# Editing a minibinder against a DUF2922 domain-containing protein

Our target was a DUF2922 domain-containing protein from Thermotogota.

Target sequence: MAKKLRMSFVNSTDGKRKTIYLNDPKADLTDTEVQNAMDSFVGVFIPSGYEKDSATIVDTTTNELFDLIQ

Starting binder sequence: NEENDSPEAKRKRRELRNMFRRAIGLIDKYSPDDPDHQEVRRLLVEALEELERMGEAELMREYPRYKRGLALVLSMLAGYKKEKEAAAGLAQ

The predicted pose of the binder on its target:
Amino acid sequence: MAKKLRMSFVNSTDGKRKTIYLNDPKADLTDTEVQNAMDSFVGVFIPSGYEKDSATIVDTTTNELFDLIQ
Amino acid sequence: NEENDSPEAKRKRRELRNMFRRAIGLIDKYSPDDPDHQEVRRLLVEALEELERMGEAELMREYPRYKRGLALVLSMLAGYKKEKEAAAGLAQ
């Protein structure tokens, strides 16, 4: 069962968005740890002018519909 | 360049450089075909290039933010490594 941390940023001037995904967040990841990291990403990984918007734990489940040639 | 850095700044720049290289290495080994992690890799490379251009005063000011962000990225990549290794063990 795979989870991803989705961190979304928005540039309030032009409405553009940037999103960072990381797989398999640690089980005890706190809201505070994520917010602090997102603050640290602005000006480093995310251009100045963007601000943190949201973070979501996405639980990914893959359902294979068919596998005809395997 | 870092030749003018104080001993403390040299240590901090080297520490961050090593953290960046470790994060990039984990992606290359465990996530080479994951498009989400390849985007993170690109961002890591760009940030490392900025770190190497950074003067001592800026480095000392930015160090806590870089370390915090990299520590989270490394923590999550290490978790992914564990999951990939567990899956490989089960596939034996």

Nobody measured binding here; every structure and outcome I describe is a computed prediction.

## Helix 2 and its surroundings

We began with H37N, in the binder's helix 2. The starting design could not be placed reliably on the target, so I can't say what H37 touched. Once H37N was introduced, the predicted interaction stayed about the same. The variant's placement was just as uncertain, and we kept the starting design.

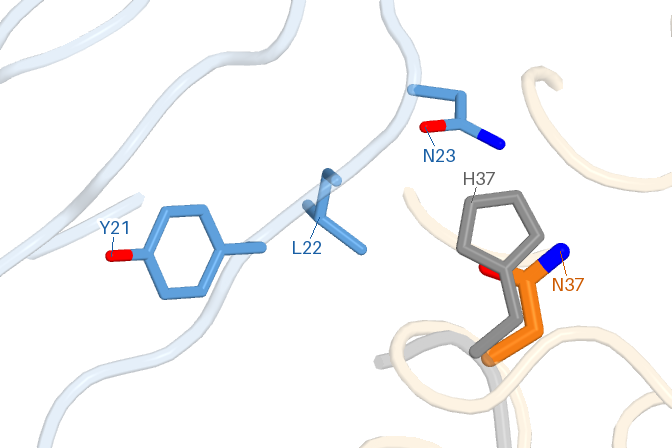
Binder edit H37N with target Y21, L22 and N23; in close-ups, the old side chain is gray, the new one orange and the target's residues blue. Only one of the repeated predictions is pictured each time, with dashes for its possible hydrogen bonds; the text follows the consensus of the predictions, so the two can differ.

Round two tried L43Y, exchanging a helix 2 leucine of unknown contacts for a larger aromatic residue. Judged against the starting design, L43Y conferred no real change in predicted binding. There was still no dependable arrangement to interpret, and the edit was dropped.

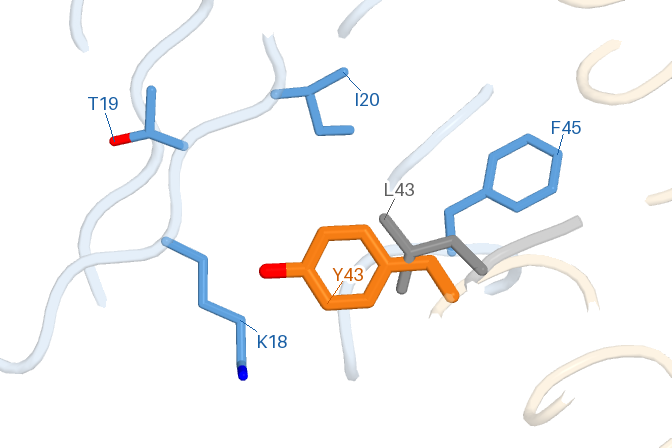
Binder edit L43Y with target K18, T19, I20 and F45.

Round three, F20N/Y66Q, replaced aromatic residues in helices 1 and 3 with polar amides. Their original partners were likewise unknown. This variant's affinity was estimated to be lower than that of the start. Losing hydrophobic surface may have hurt, but I had no trustworthy contacts and could not separate the edits.

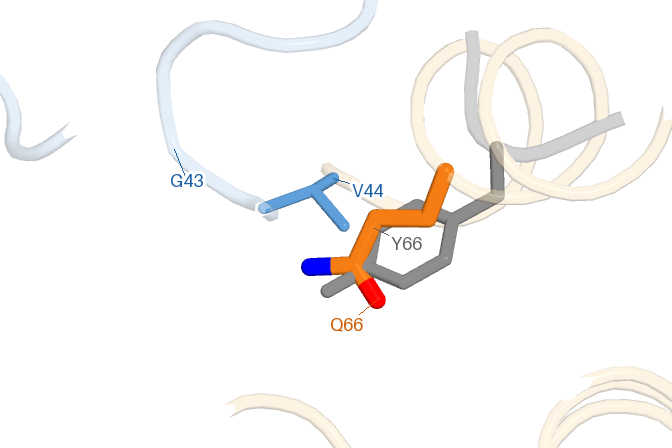
Binder edit Y66Q with target G43 and V44.

Round four, D34K, reversed the charge of a binder loop residue whose contacts were also unresolved. My read of the prediction: probably a loss in affinity. The target may prefer a negative charge nearby, though this variant gave no reliable structure to check. We stayed with the starting design.

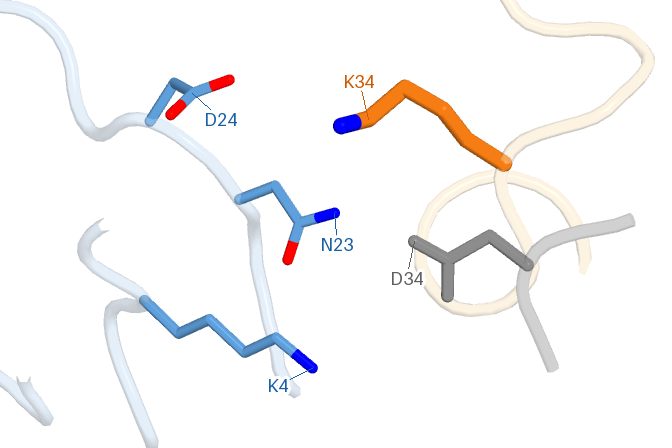
Binder edit D34K with target K4, N23 and D24.

## The middle of helix 3

Round five was G69A, adding a methyl group to a helix 3 glycine with no established partners. Once G69A was introduced, the predicted interaction strengthened greatly, and this became the best design so far.

The binder now took up a well-defined position, with A69 against target S40, V44 and F45. Alanine favors a helix much more than glycine does, so I suspect it both steadied helix 3 and filled a small, largely hydrophobic space.

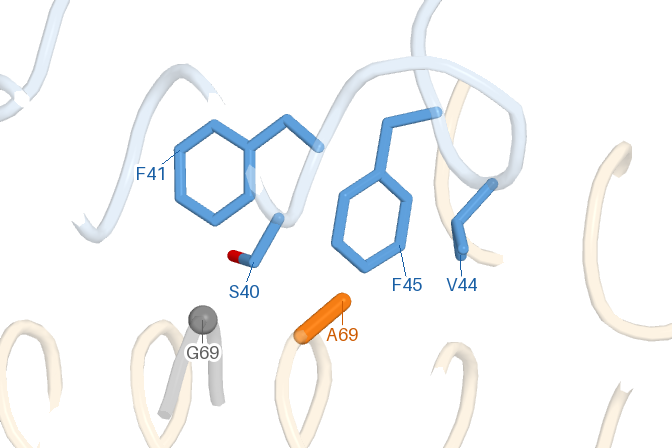
Binder edit G69A with target S40, F41, V44 and F45.

Round six added L72F, one helical turn along, where the leucine rested on target A37. Judged against the best design so far, L72F conferred much stronger predicted binding, and we carried it forward.

F72 reached target L5, M7, L22, L29, E33, A37 and F41. Elsewhere, the backbone of binder A69 gained a hydrogen bond to target S40, and binder M76 met target L5. The broad ring probably filled a hydrophobic pocket that leucine had left partly empty.

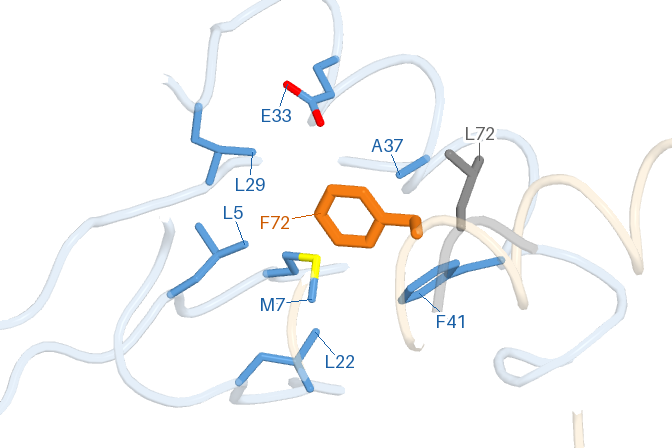
Binder edit L72F with target L5, M7, L22, L29, E33, A37 and F41.

In round seven, R68L replaced a helix 3 arginine that lay against target S40. The variant's affinity was estimated to be close to that of the best design so far. Leucine touched the same serine, suggesting that this contact did not need a charge. We retained R68.

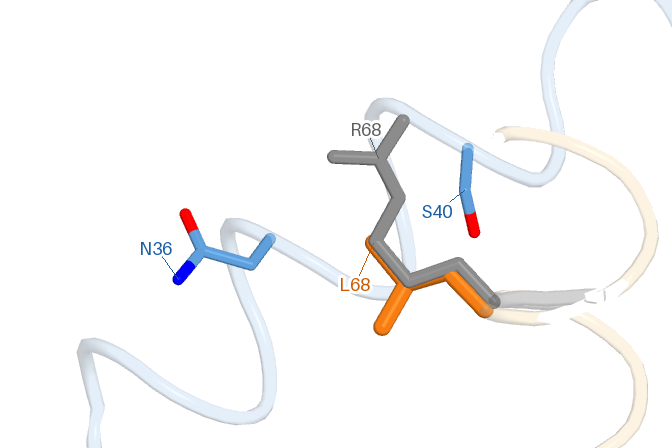
Binder edit R68L with target N36 and S40.

## Helix 3 and the target loop around D24

Round eight tried S75Y, at a helix 3 serine that formed a hydrogen bond with target K26. Here was my read of the prediction: probably no real difference, so S75 stayed.

The tyrosine lost that bond and only grazed target D28 and L29. Binder D36 and M76 picked up target K4 and D24, respectively, while binder F72 lost target M7. Binder Y80 traded its contact with target D24 for a hydrogen bond to target N23. These shifts may have roughly cancelled.

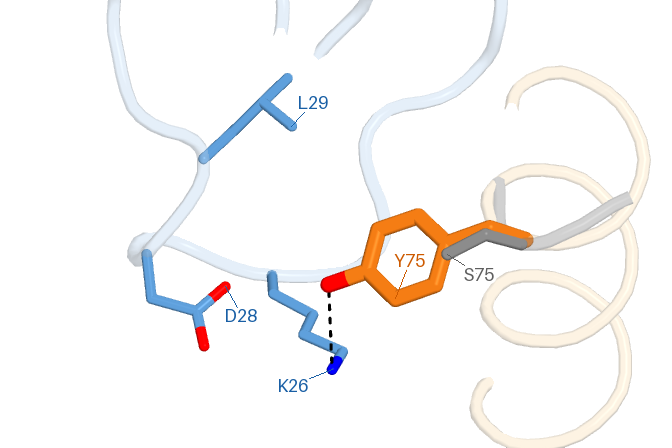
Binder edit S75Y with target K26, D28 and L29.

Round nine, S75T, revisited that partner of target K26, keeping a hydroxyl and adding a methyl. With threonine in place, the modelled interaction persisted essentially unaltered, and we again kept serine. T75 made no lasting contact with the target. Since both replacements gave up the hydrogen bond without evident cost, it was probably worth little.

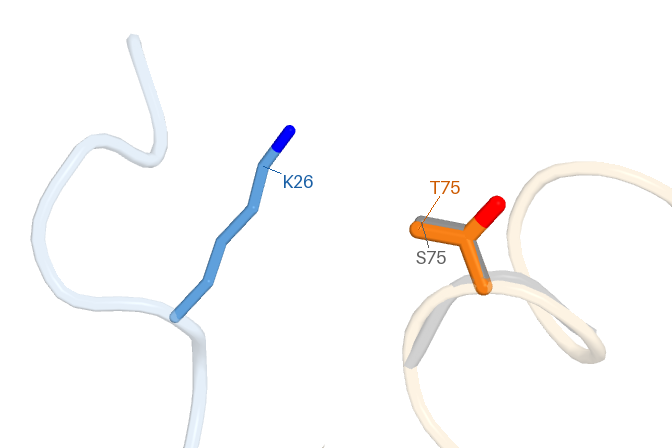
Binder edit S75T with target K26.

Round ten brought Y80V, farther along helix 3, where the tyrosine lay against target N23 and D24. Compared with the best design so far, Y80V left predicted binding about the same and was not kept.

Valine touched only target N23. Binder D34 lost its hydrogen bond to that residue, while binder D36 gained contact with target K4. The tyrosine ring apparently offered little advantage on this polar patch.

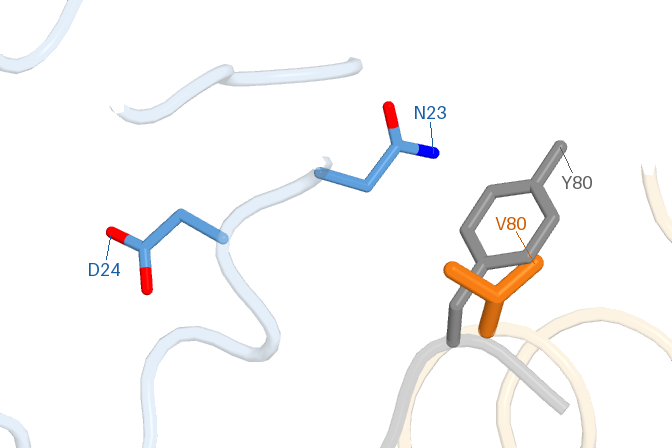
Binder edit Y80V with target N23 and D24.

Round eleven, V73I, enlarged a helix 3 valine that sat against target F41 and F45. The estimated affinity came out close to that of the best design so far. Isoleucine kept those partners and also reached target L22. Valine seemingly covered this hydrophobic surface well enough, and it remained.

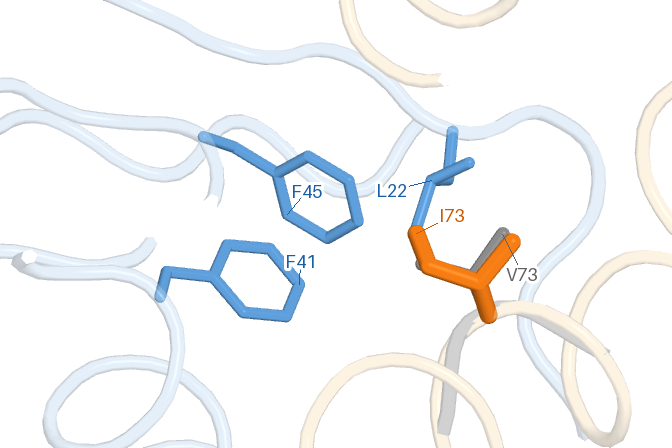
Binder edit V73I with target L22, F41 and F45.

Round twelve combined neighboring helix 3 edits, G79N/Y80H. The glycine had no consistent target contact, and the tyrosine leaned on target N23 and D24. My read of this prediction: probably a gain in affinity. The pair joined G69A and L72F in the best design so far.

N79 formed a hydrogen bond to the backbone of target D24 and touched target K26. H80 stayed against target N23 and formed its own hydrogen bond to D24. Polar side chains likely suited this loop, although this round alone could not apportion the credit.

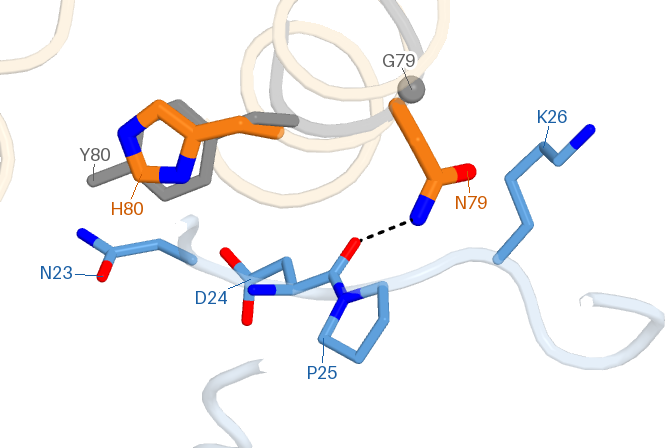
Binder edits G79N/Y80H with target N23, D24, P25 and K26.

## Across the binding face

Round thirteen was R65K, early in helix 3, where arginine contacted target S40 and V44. Once lysine was introduced, the predicted interaction held about steady, so R65 stayed. K65 kept both contacts and added a hydrogen bond to the backbone of target V42, while binder R68 lost target S40. A bond from a flexible side chain competing with water may have added little.

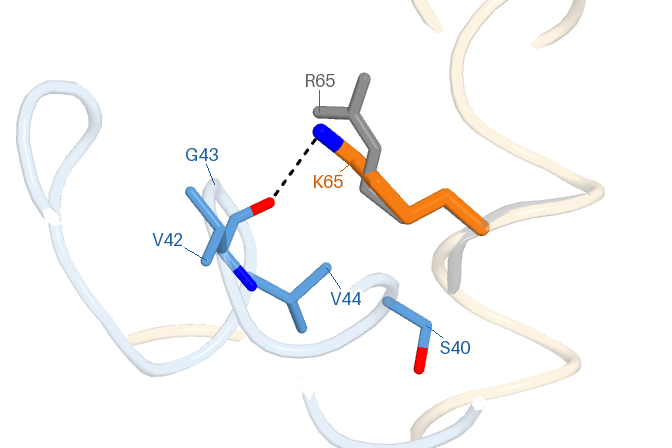
Binder edit R65K with target S40, V42, G43 and V44.

Round fourteen tried F20Q/F72L. Binder F20, in helix 1, only brushed target F45, whereas binder F72 sat among target L5, M7, L22, L29, A37 and F41. Judged against the best design so far, the pair conferred greatly diminished predicted binding and was discarded.

Q20 had no stable partner, and L72 retained only target A37 and F41. Binder A47 lost target V44, and binder A69 lost its backbone hydrogen bond to target S40. Round six suggests that vacating the pocket was costly, though F20Q may have contributed.

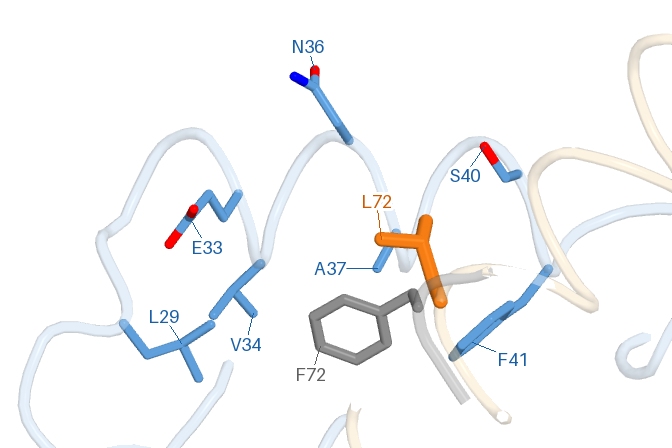
Binder edit F72L with target L29, E33, A37, S40 and F41.

In round fifteen, N79D put an acid in place of the amide that bonded to the backbone of target D24 and touched target K26. The variant's affinity was estimated to be near that of the best design so far, and we kept N79.

D79 only skimmed those residues, and binder F72 lost target M7. That this cost so little suggests the asparagine's contacts were not essential to the gain in round twelve.

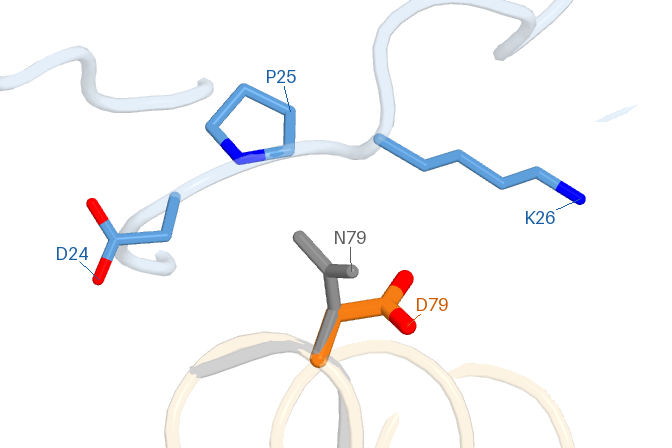
Binder edit N79D with target D24, P25 and K26.

Round sixteen took us to helix 2 with L44W, where leucine rested against target F45. I read the prediction as a probable loss in affinity, and L44 stayed.

Tryptophan reached target L22 as well as F45. Binder F20 also settled against F45, and binder R65 bonded to the backbone of target V42. However, binder V40, L43 and A69 lost contact with target L22, F45 and V44, respectively. The bulky ring probably made room for itself at its neighbors' expense.

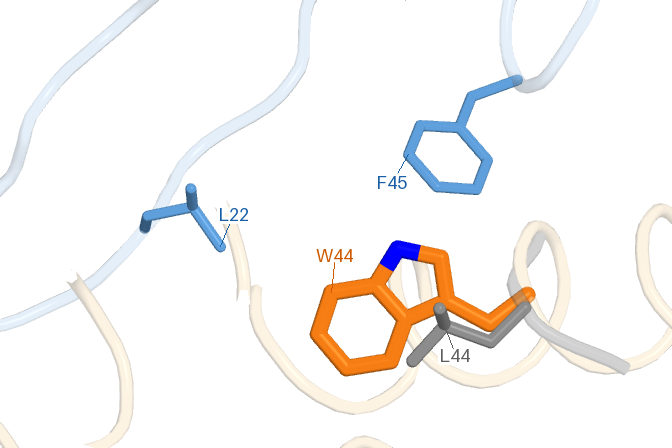
Binder edit L44W with target L22 and F45.

## The binder histidines beside target N23

Round seventeen was H37M/H80W. Binder H37 lay against target L22 and N23 and formed a hydrogen bond to the N23 backbone; binder H80 touched N23 and bonded to target D24. Once both edits were introduced, the predicted interaction weakened, and neither was kept.

M37 still touched target L22 and N23, and W80 still touched N23, but the hydrogen bonds were gone. Binder F72 and E83 also lost target M7 and D24, respectively. Hydrophobic bulk seemed a poor substitute for polar contacts, though I couldn't blame either edit alone.

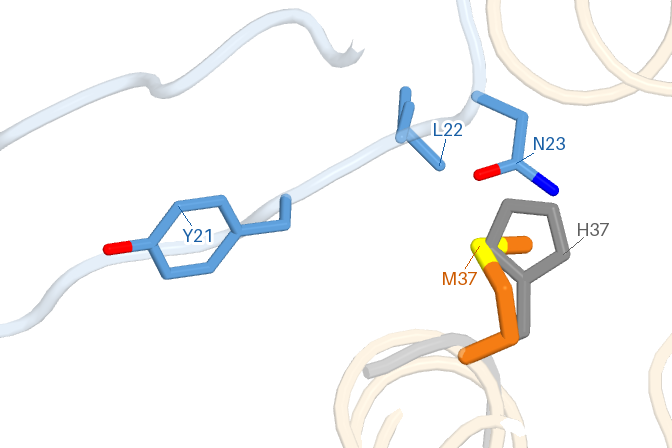
Binder edit H37M with target Y21, L22 and N23.

Round eighteen, H80L, changed only the histidine that touched target N23 and bonded to target D24. Set against the best design so far, H80L conferred diminished predicted binding, so H80 remained.

Leucine scarcely reached N23 and could not supply the hydrogen bond, although binder D36 gained contact with target K4. Valine had earlier replaced tyrosine here without penalty, but tyrosine had no bond to D24 to lose. I infer that this bond was histidine's advantage.

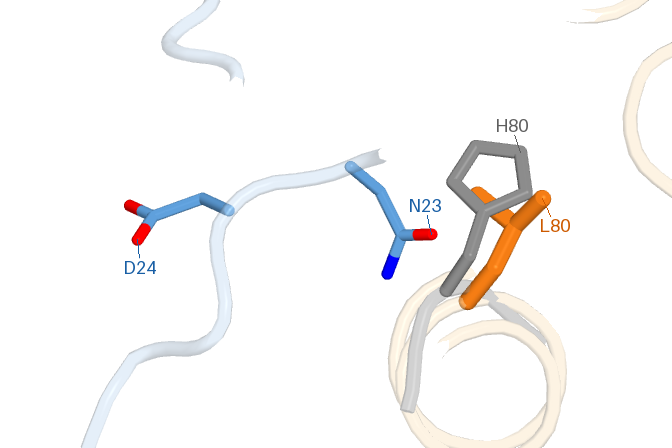
Binder edit H80L with target N23 and D24.

## The whole interface

The best design overall carried G69A/L72F/G79N/Y80H. It was predicted to bind far better than the start, with a confidently modelled interface.

Final binder sequence: NEENDSPEAKRKRRELRNMFRRAIGLIDKYSPDDPDHQEVRRLLVEALEELERMGEAELMREYPRYKRALAFVLSMLANHKKEKEAAAGLAQ

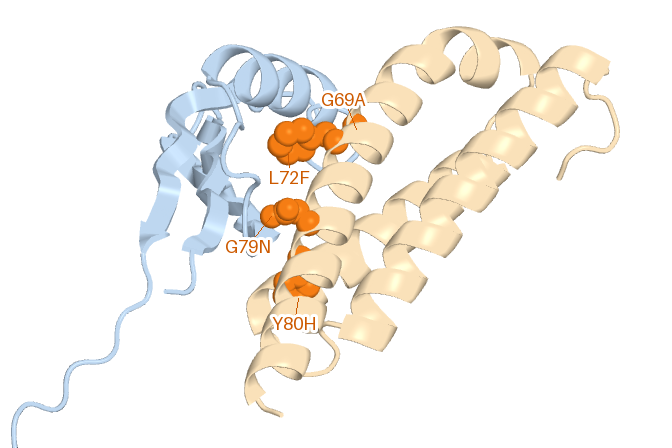
The final complex, with the target pale blue, the binder pale orange and the side chains that differ from the start as orange spheres.

So what does this target want from a binder? Above all, the predictions favored hydrophobic side chains of fitting size on helix 3. At binder position 69, that meant alanine rather than glycine, close against target S40, F41, V44 and F45. At position 72, it meant phenylalanine, in the pocket lined by target L5, M7, L22, L29, A37 and F41. Binder V40, L43, L44, A47, V73 and M76 completed the modelled hydrophobic face.

Beside that face, the predictions favored polar partners, most clearly histidine at binder position 80, hydrogen bonded to target D24. Binder H37 and N79 bonded to the target's backbone, though neither was shown to be essential. Binder D34 and D36 formed salt bridges with target K4, which may explain the early result for D34K.

The predictions argued against shrinking binder position 72, crowding position 44 with tryptophan, reversing the charge at 34, or trading H80 for a hydrophobic residue. Binder positions 65, 68, 73 and 75 tolerated the replacements tried but gained nothing, so an extra contact alone was no promise of better predicted binding.